# Side-chain edits in a minibinder against a PIN domain-containing protein

The target is a PIN domain-containing protein from Verrucomicrobiota.

Target sequence: MRLLDSNVVIYATQPSNAWLRGDMLSQPFAISQATRVEVLGWHRITPEDLRDLETFLEAGILLSITDAIADRAMRLRQEKKMSLGDAFIAATALEFDCELVTRNTDDYKHIAGLRLLNPFDQMPAALS

Starting binder sequence: QNLFSQSPSPLSYLLEIQKFLKKTSNEIYEELKAKNGGDAKKGVKAYPKFVEEKAKEAYEELKQ

Folding the sequences together gives this model.
């Protein structure tokens, strides 16, 4: 099961990243409720961006922030400086045994047991 | 609608699975969670397998 970070969701809805959108839609994926807030809660979001993001997110499942996830996120932030969003996303991936899909694997590689995938490592060279 | 993919992969068509089942991904997940006693972890574990099975069913119906 793949868990998408906020940036991957945003990239997947951009016209120039149709290959990424296709890859994400080819396998089951989830997002955290924290990601939904971060992506859809942007104060400058346009109606077009909102529609595109909502349509994309409907293809995945939405995972709630449970007490267990909050406790794990708290421990992760005690171990190393992390944004609140990153800590919730990492904690969700650990609790549900998901592979975290992110362009910024360096932000998470200190976390034991967390599987990481950078989808941009698989970008076709002809599209670069 | 790519003619190159006349025999589409069972797992590459999440949007087609939603159309085939007439359900959103979250509706499918909530049903799986309920079937597993409300256990969210069991629901998440069951979800990829269920989607794969339904993709194969949808593909077999398109072949006919």
């Amino acid at each position: 099961m793949r868990l998408l970070d906020s940036n991957v969701v945003i990239y997947a809805t951009q016209p120039s990243n149709a290959w990424l959108r296709g890859d994400m839609l080819s396998q089951p994926f989830a997002i955290s409720q924290a990601t939904r807030v971060e992506v859809l809660g942007w104060h400058r979001i346009t109606p077009e961006d909102l529609r595109d993001l909502e349509t994309f997110l409907e293809a995945g499942i939405l995972l709630s922030i449970t007490d267990a996830i909050a406790d794990r996120a708290m421990r992760l932030r005690q171990e190393k400086k992390m944004s609140l969003g990153d800590a919730f996303i990492a904690a969700t991936a650990l609790e549900f045994d998901c592979e975290l899909v992110t362009r910024n694997t360096d932000d998470y590689k200190h976390i034991a047991g967390l599987r990481l995938l950078n989808p941009f490592d698989q970008m076709p060279a002809a599209l670069s | 609608q790519n003619l190159f993919s006349q025999s589409p992969s069972p797992l590459s068509y999440l949007l087609e699975i939603q159309k085939f089942l007439k359900k959103t991904s979250n509706e499918i997940y909530e049903e799986l969670k309920a079937k597993n006693g409300g256990d969210a972890k069991k629901g998440v574990k069951a979800y990829p397998k269920f989607v794969e099975e339904k993709a194969k069913e949808a593909y077999e119906e398109l072949k006919q």

All structures and binding effects described here are predicted by computation, and none has been measured.

## 1. Y47E

Introducing Y47E into the starting binder, the initial reference, sharply lowers its predicted affinity. Binder Tyr47, in helix 3, lies against target Met1, Pro28 and Ile61, whereas the mutant cannot be placed reliably on the target. A charged glutamate is probably a poor substitute for an aromatic ring on this nonpolar patch.

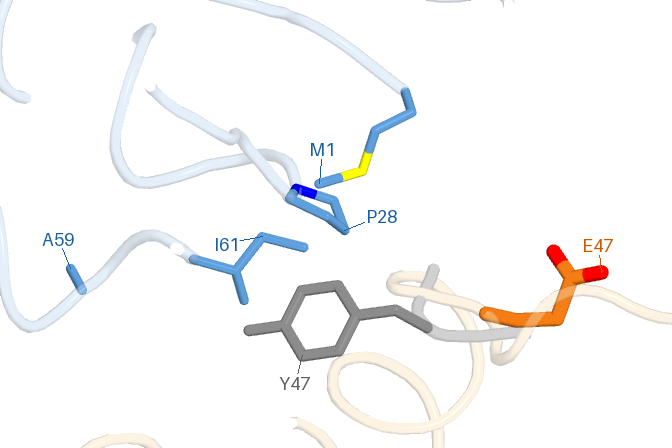
Y47E overlaid on the reference pose near target Met1, Pro28 and Ile61, with the old side chain gray, the new one orange and target residues blue. Here and below, any dashes link polar atoms that lie close in one sampled model; the text follows the consensus of the predictions, so the two can differ.

## 2. L14F

I would call L14F neutral for predicted binding. In helix 1, binder Leu14 forms a backbone hydrogen bond with target Leu25 and rests on Leu25, Gln27, Pro28 and Phe29. Phenylalanine loses the bond and the Phe29 contact, while binder Leu11 gains contact with target Leu25, perhaps in compensation. The reference keeps leucine.

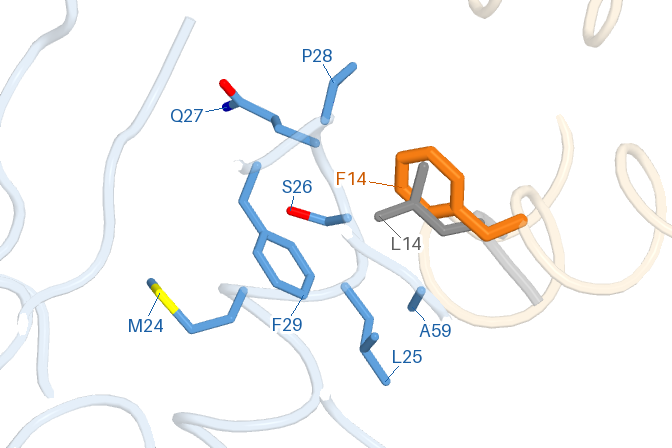
L14F beside target Leu25, Gln27, Pro28 and Phe29.

## 3. L15Y and Y47Q

Our calculations indicate that L15Y with Y47Q strongly disfavors complex formation. Binder Leu15, in helix 1, only grazes target Leu25 and Ala59, and the mutant has no dependable pose. The edits cannot be separated, although exchanging binder Tyr47 for another polar side chain makes the lost ring a plausible cause.

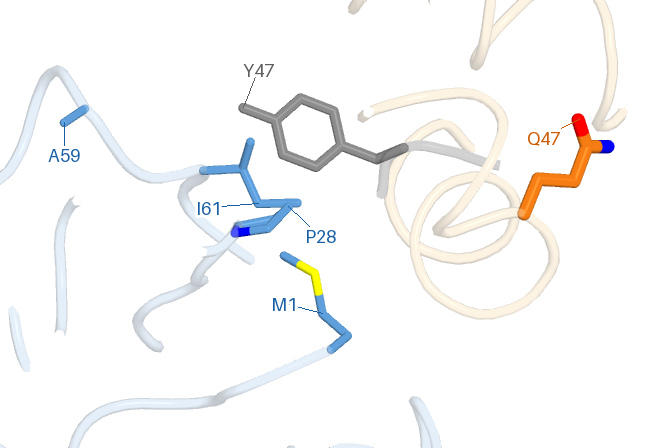
Y47Q overlaid on the reference pose near target Met1, Pro28 and Ile61.

## 4. L15F and N26Q

Evaluating L15F with N26Q suggests better predicted binding, and this mutant becomes the reference. Binder Phe15 settles against target Leu25, Thr55 and Ala59, a largely nonpolar surface that leucine hardly reached. In helix 2, binder Gln26 retains the asparagine's hydrogen bond to the target Leu62 backbone but gives up contact with Ile61. Fuller packing may explain the gain, but neither edit is tested alone.

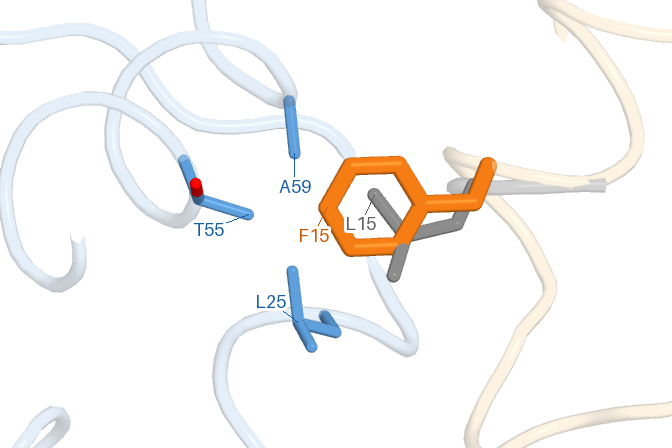
L15F beside target Leu25, Thr55 and Ala59.

## 5. Q26F and V51M

With Q26F and V51M, the modelled association seems to hold, and the reference stands. Binder Phe26 trades the hydrogen bond for packing on target Leu62, while Met51, in helix 3, only brushes the target Pro28 that valine sat against. Binder Tyr13 gains target Gln27, and binder Tyr29 and Val44 lose target Leu63. These changes may offset one another.

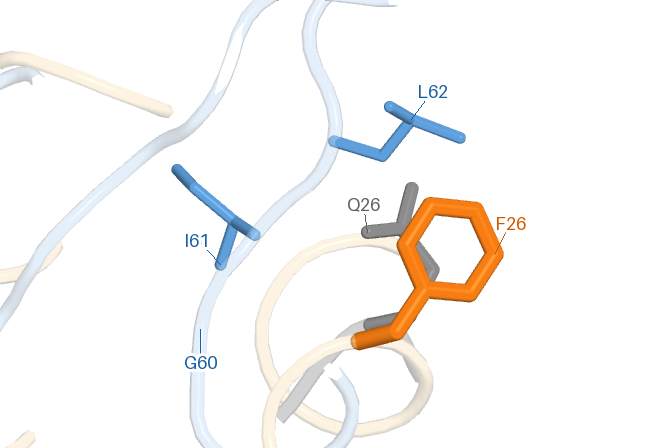
Q26F beside target Gly60, Ile61 and Leu62.

## 6. P48F

Introducing P48F lowers the binder's predicted affinity. Phenylalanine keeps this helix 3 position's contacts with target Met1 and Pro28 and adds Phe29. Binder Ser25 also gains a hydrogen bond to the target Glu58 backbone, and binder Glu52 reaches target Pro28. However, binder Tyr13 loses target Ser26, and binder Leu14 stops packing on target Leu25 and Gln27, suggesting that the bulky ring unseats helix 1.

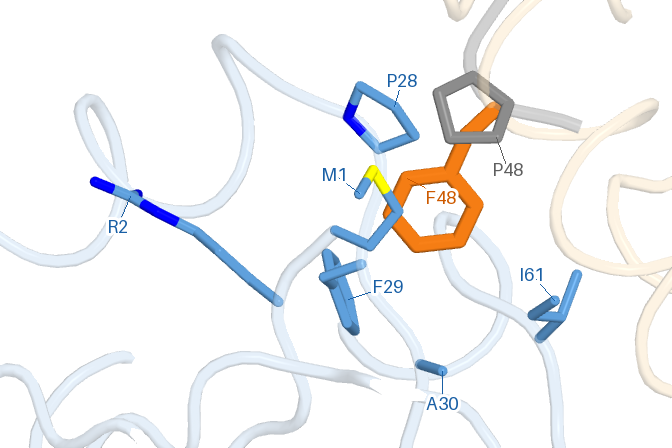
P48F beside target Met1, Pro28 and Phe29.

## 7. Y29H

I would count Y29H as a loss for predicted binding. Binder Tyr29, in helix 2, covers target Ile61 and Leu63. Histidine reaches only Ile61, and binder Val44 also loses Leu63. The smaller, more polar ring probably suits these aliphatic residues less well, though the Leu63 contacts also vanish in mutant 5 without a net penalty.

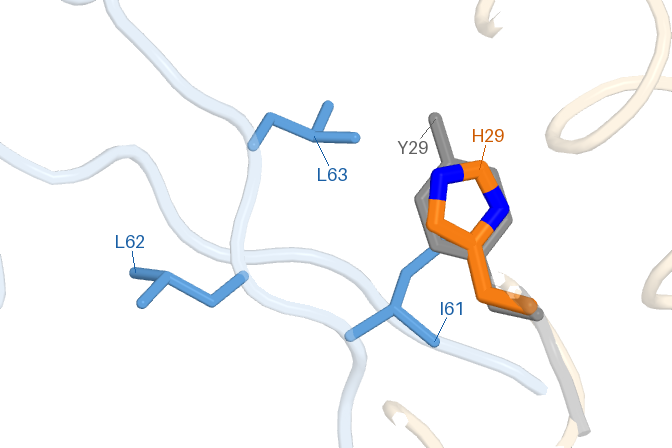
Y29H beside target Ile61, Leu62 and Leu63.

## 8. T24N

The calculations indicate that T24N strongly disfavors complex formation. Binder Thr24, in the loop before helix 2, makes only glancing contact with target Glu58, yet the mutant has no trustworthy pose. The contacts do not explain so large an effect.

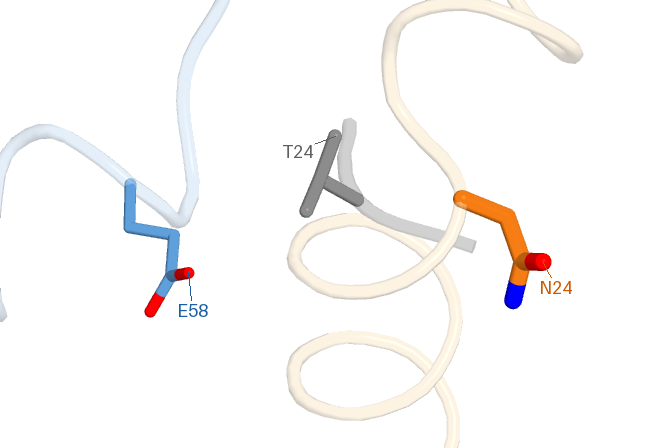
T24N overlaid on the reference pose near target Glu58.

## 9. K41F

Modelling K41F suggests much poorer binding. Binder Lys41, in helix 3, forms a salt bridge with target Glu95 and lies against Phe96. Phenylalanine is nonpolar like the lysine's stem but cannot pair with a carboxylate, which may be why no reliable complex emerges.

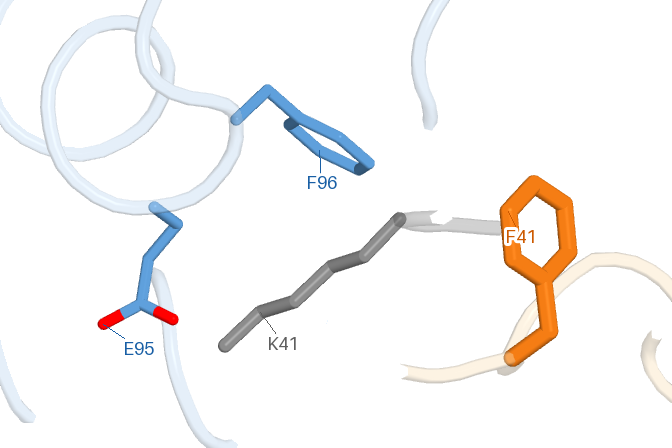
K41F overlaid on the reference pose near target Glu95 and Phe96.

## 10. L11M and K41F

With L11M and K41F, the predicted association deteriorates severely. Binder Leu11, in a loop, touches target Gly22 in the reference, but the mutant's placement is uncertain. Since K41F alone has a similar effect, we learn only that methionine does not rescue it.

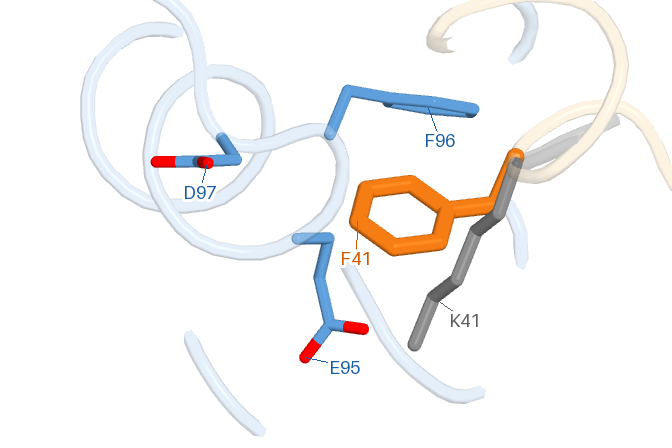
K41F overlaid on the reference pose near target Glu95, Phe96 and Asp97.

## 11. F15I and V51A

Introducing F15I and V51A greatly lowers predicted affinity. Binder Ile15 loses target Thr55 and Ala59 and scarcely meets Leu25, while binder Ala51 falls almost out of reach of target Pro28. Shrinking both side chains probably loosens nonpolar packing, but their separate contributions are unknown.

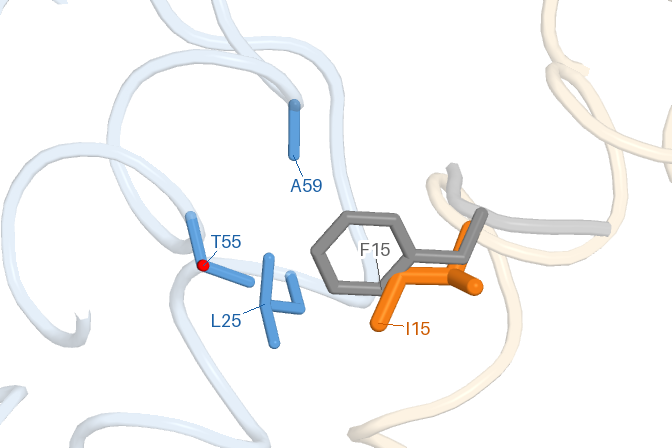
F15I beside target Leu25, Thr55 and Ala59.

## 12. F15M

I would judge F15M neutral for predicted binding, so the reference retains phenylalanine. Binder Met15 loses target Leu25 and only skims Thr55 and Ala59. The thinner contacts do not account for this tolerance, which cautions against crediting the ring alone for the gain in mutant 4.

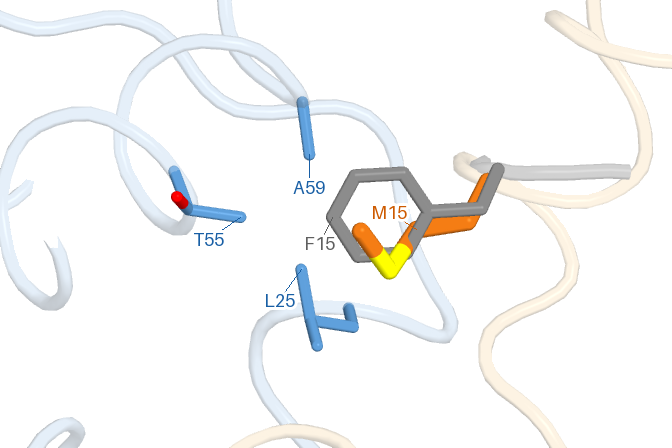
F15M beside target Leu25, Thr55 and Ala59.

## 13. P10Y

Our calculations indicate that P10Y is neutral toward complex formation. Binder Pro10, in a loop, has no persistent target contact, and tyrosine just grazes target Gly22 and Leu25. Binder Leu3 and Phe4 gain contacts with target Pro15 and Asp52, respectively, but these peripheral additions apparently count for little, and the edit is dropped.

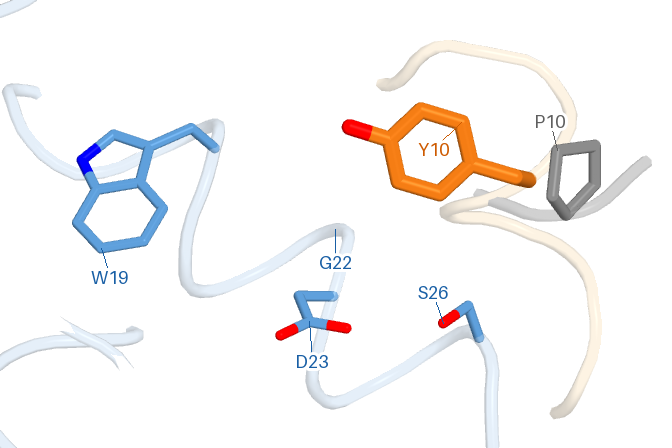
P10Y near target Trp19, Gly22, Asp23 and Ser26.

## 14. F20Y

Evaluating F20Y suggests better predicted binding, making this mutant the reference. Neither ring at this helix 1 position keeps contact with the target, but binder Gln18 gains a hydrogen bond to the target Glu58 backbone. Any benefit of the added hydroxyl is presumably indirect.

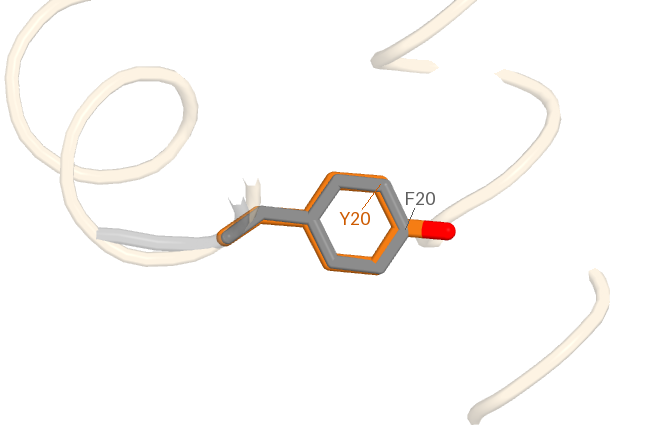
F20Y, with no target residue close enough to be drawn.

## 15. K22G

With K22G, the modelled association seems to hold, and the reference is unchanged. Neither residue at this binder loop position engages the target steadily. The bond from binder Gln18 to target Glu58 disappears without evident cost, so it is a doubtful explanation for the preceding gain.

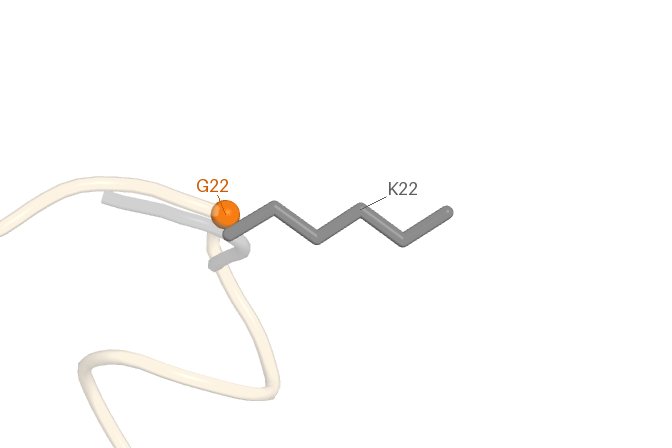
K22G, with no target residue near enough to be shown.

## 16. Q18M

Introducing Q18M raises predicted affinity, and the edit is kept. In helix 1, binder Met18 replaces the hydrogen bond with packing against target Glu58 and Ala59, and binder Ser25 gains contact with Ala59 too. This part of the target appears better served by a flexible nonpolar chain than by an amide.

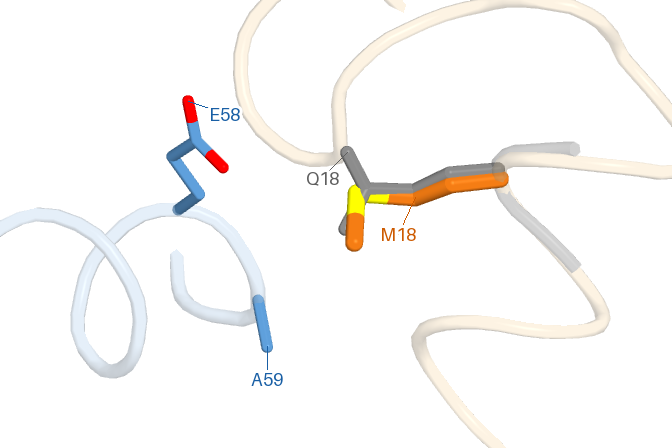
Q18M beside target Glu58 and Ala59.

## The final design and the target's preferences

The best design carries L15F, Q18M, F20Y and N26Q. It is predicted to bind far better than the starting binder, with a confidently modelled interface.

Final binder sequence: QNLFSQSPSPLSYLFEIMKYLKKTSQEIYEELKAKNGGDAKKGVKAYPKFVEEKAKEAYEELKQ

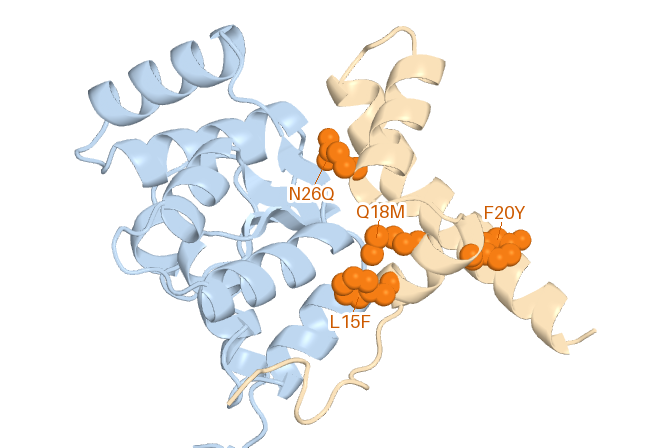
The whole final complex, with the target pale blue, the binder pale orange and side chains that differ from the start as orange spheres.

The predictions favor broad nonpolar coverage alongside a charge pair. In binder helix 3, they favor aromatic Tyr47 over target Met1, Pro28 and Ile61, and positively charged Lys41 against target Glu95. Binder Ala40 and Val44, never varied, add packing on target Phe96. In helix 2, tyrosine is preferred to histidine at binder position 29, against target Ile61, while position 26, beside target Leu62, appears to accept glutamine or phenylalanine.

In helix 1, the models favor leucine or phenylalanine at binder position 14, phenylalanine or methionine at 15, and methionine at 18, together covering the target around Leu25, Pro28 and Ala59. Tyrosine at binder position 20 is favored without touching the target.

The predictions argue against polar replacements for binder Tyr47, phenylalanine in place of Lys41 or Pro48, asparagine in place of Thr24, and shrinking binder positions 15 and 51 together.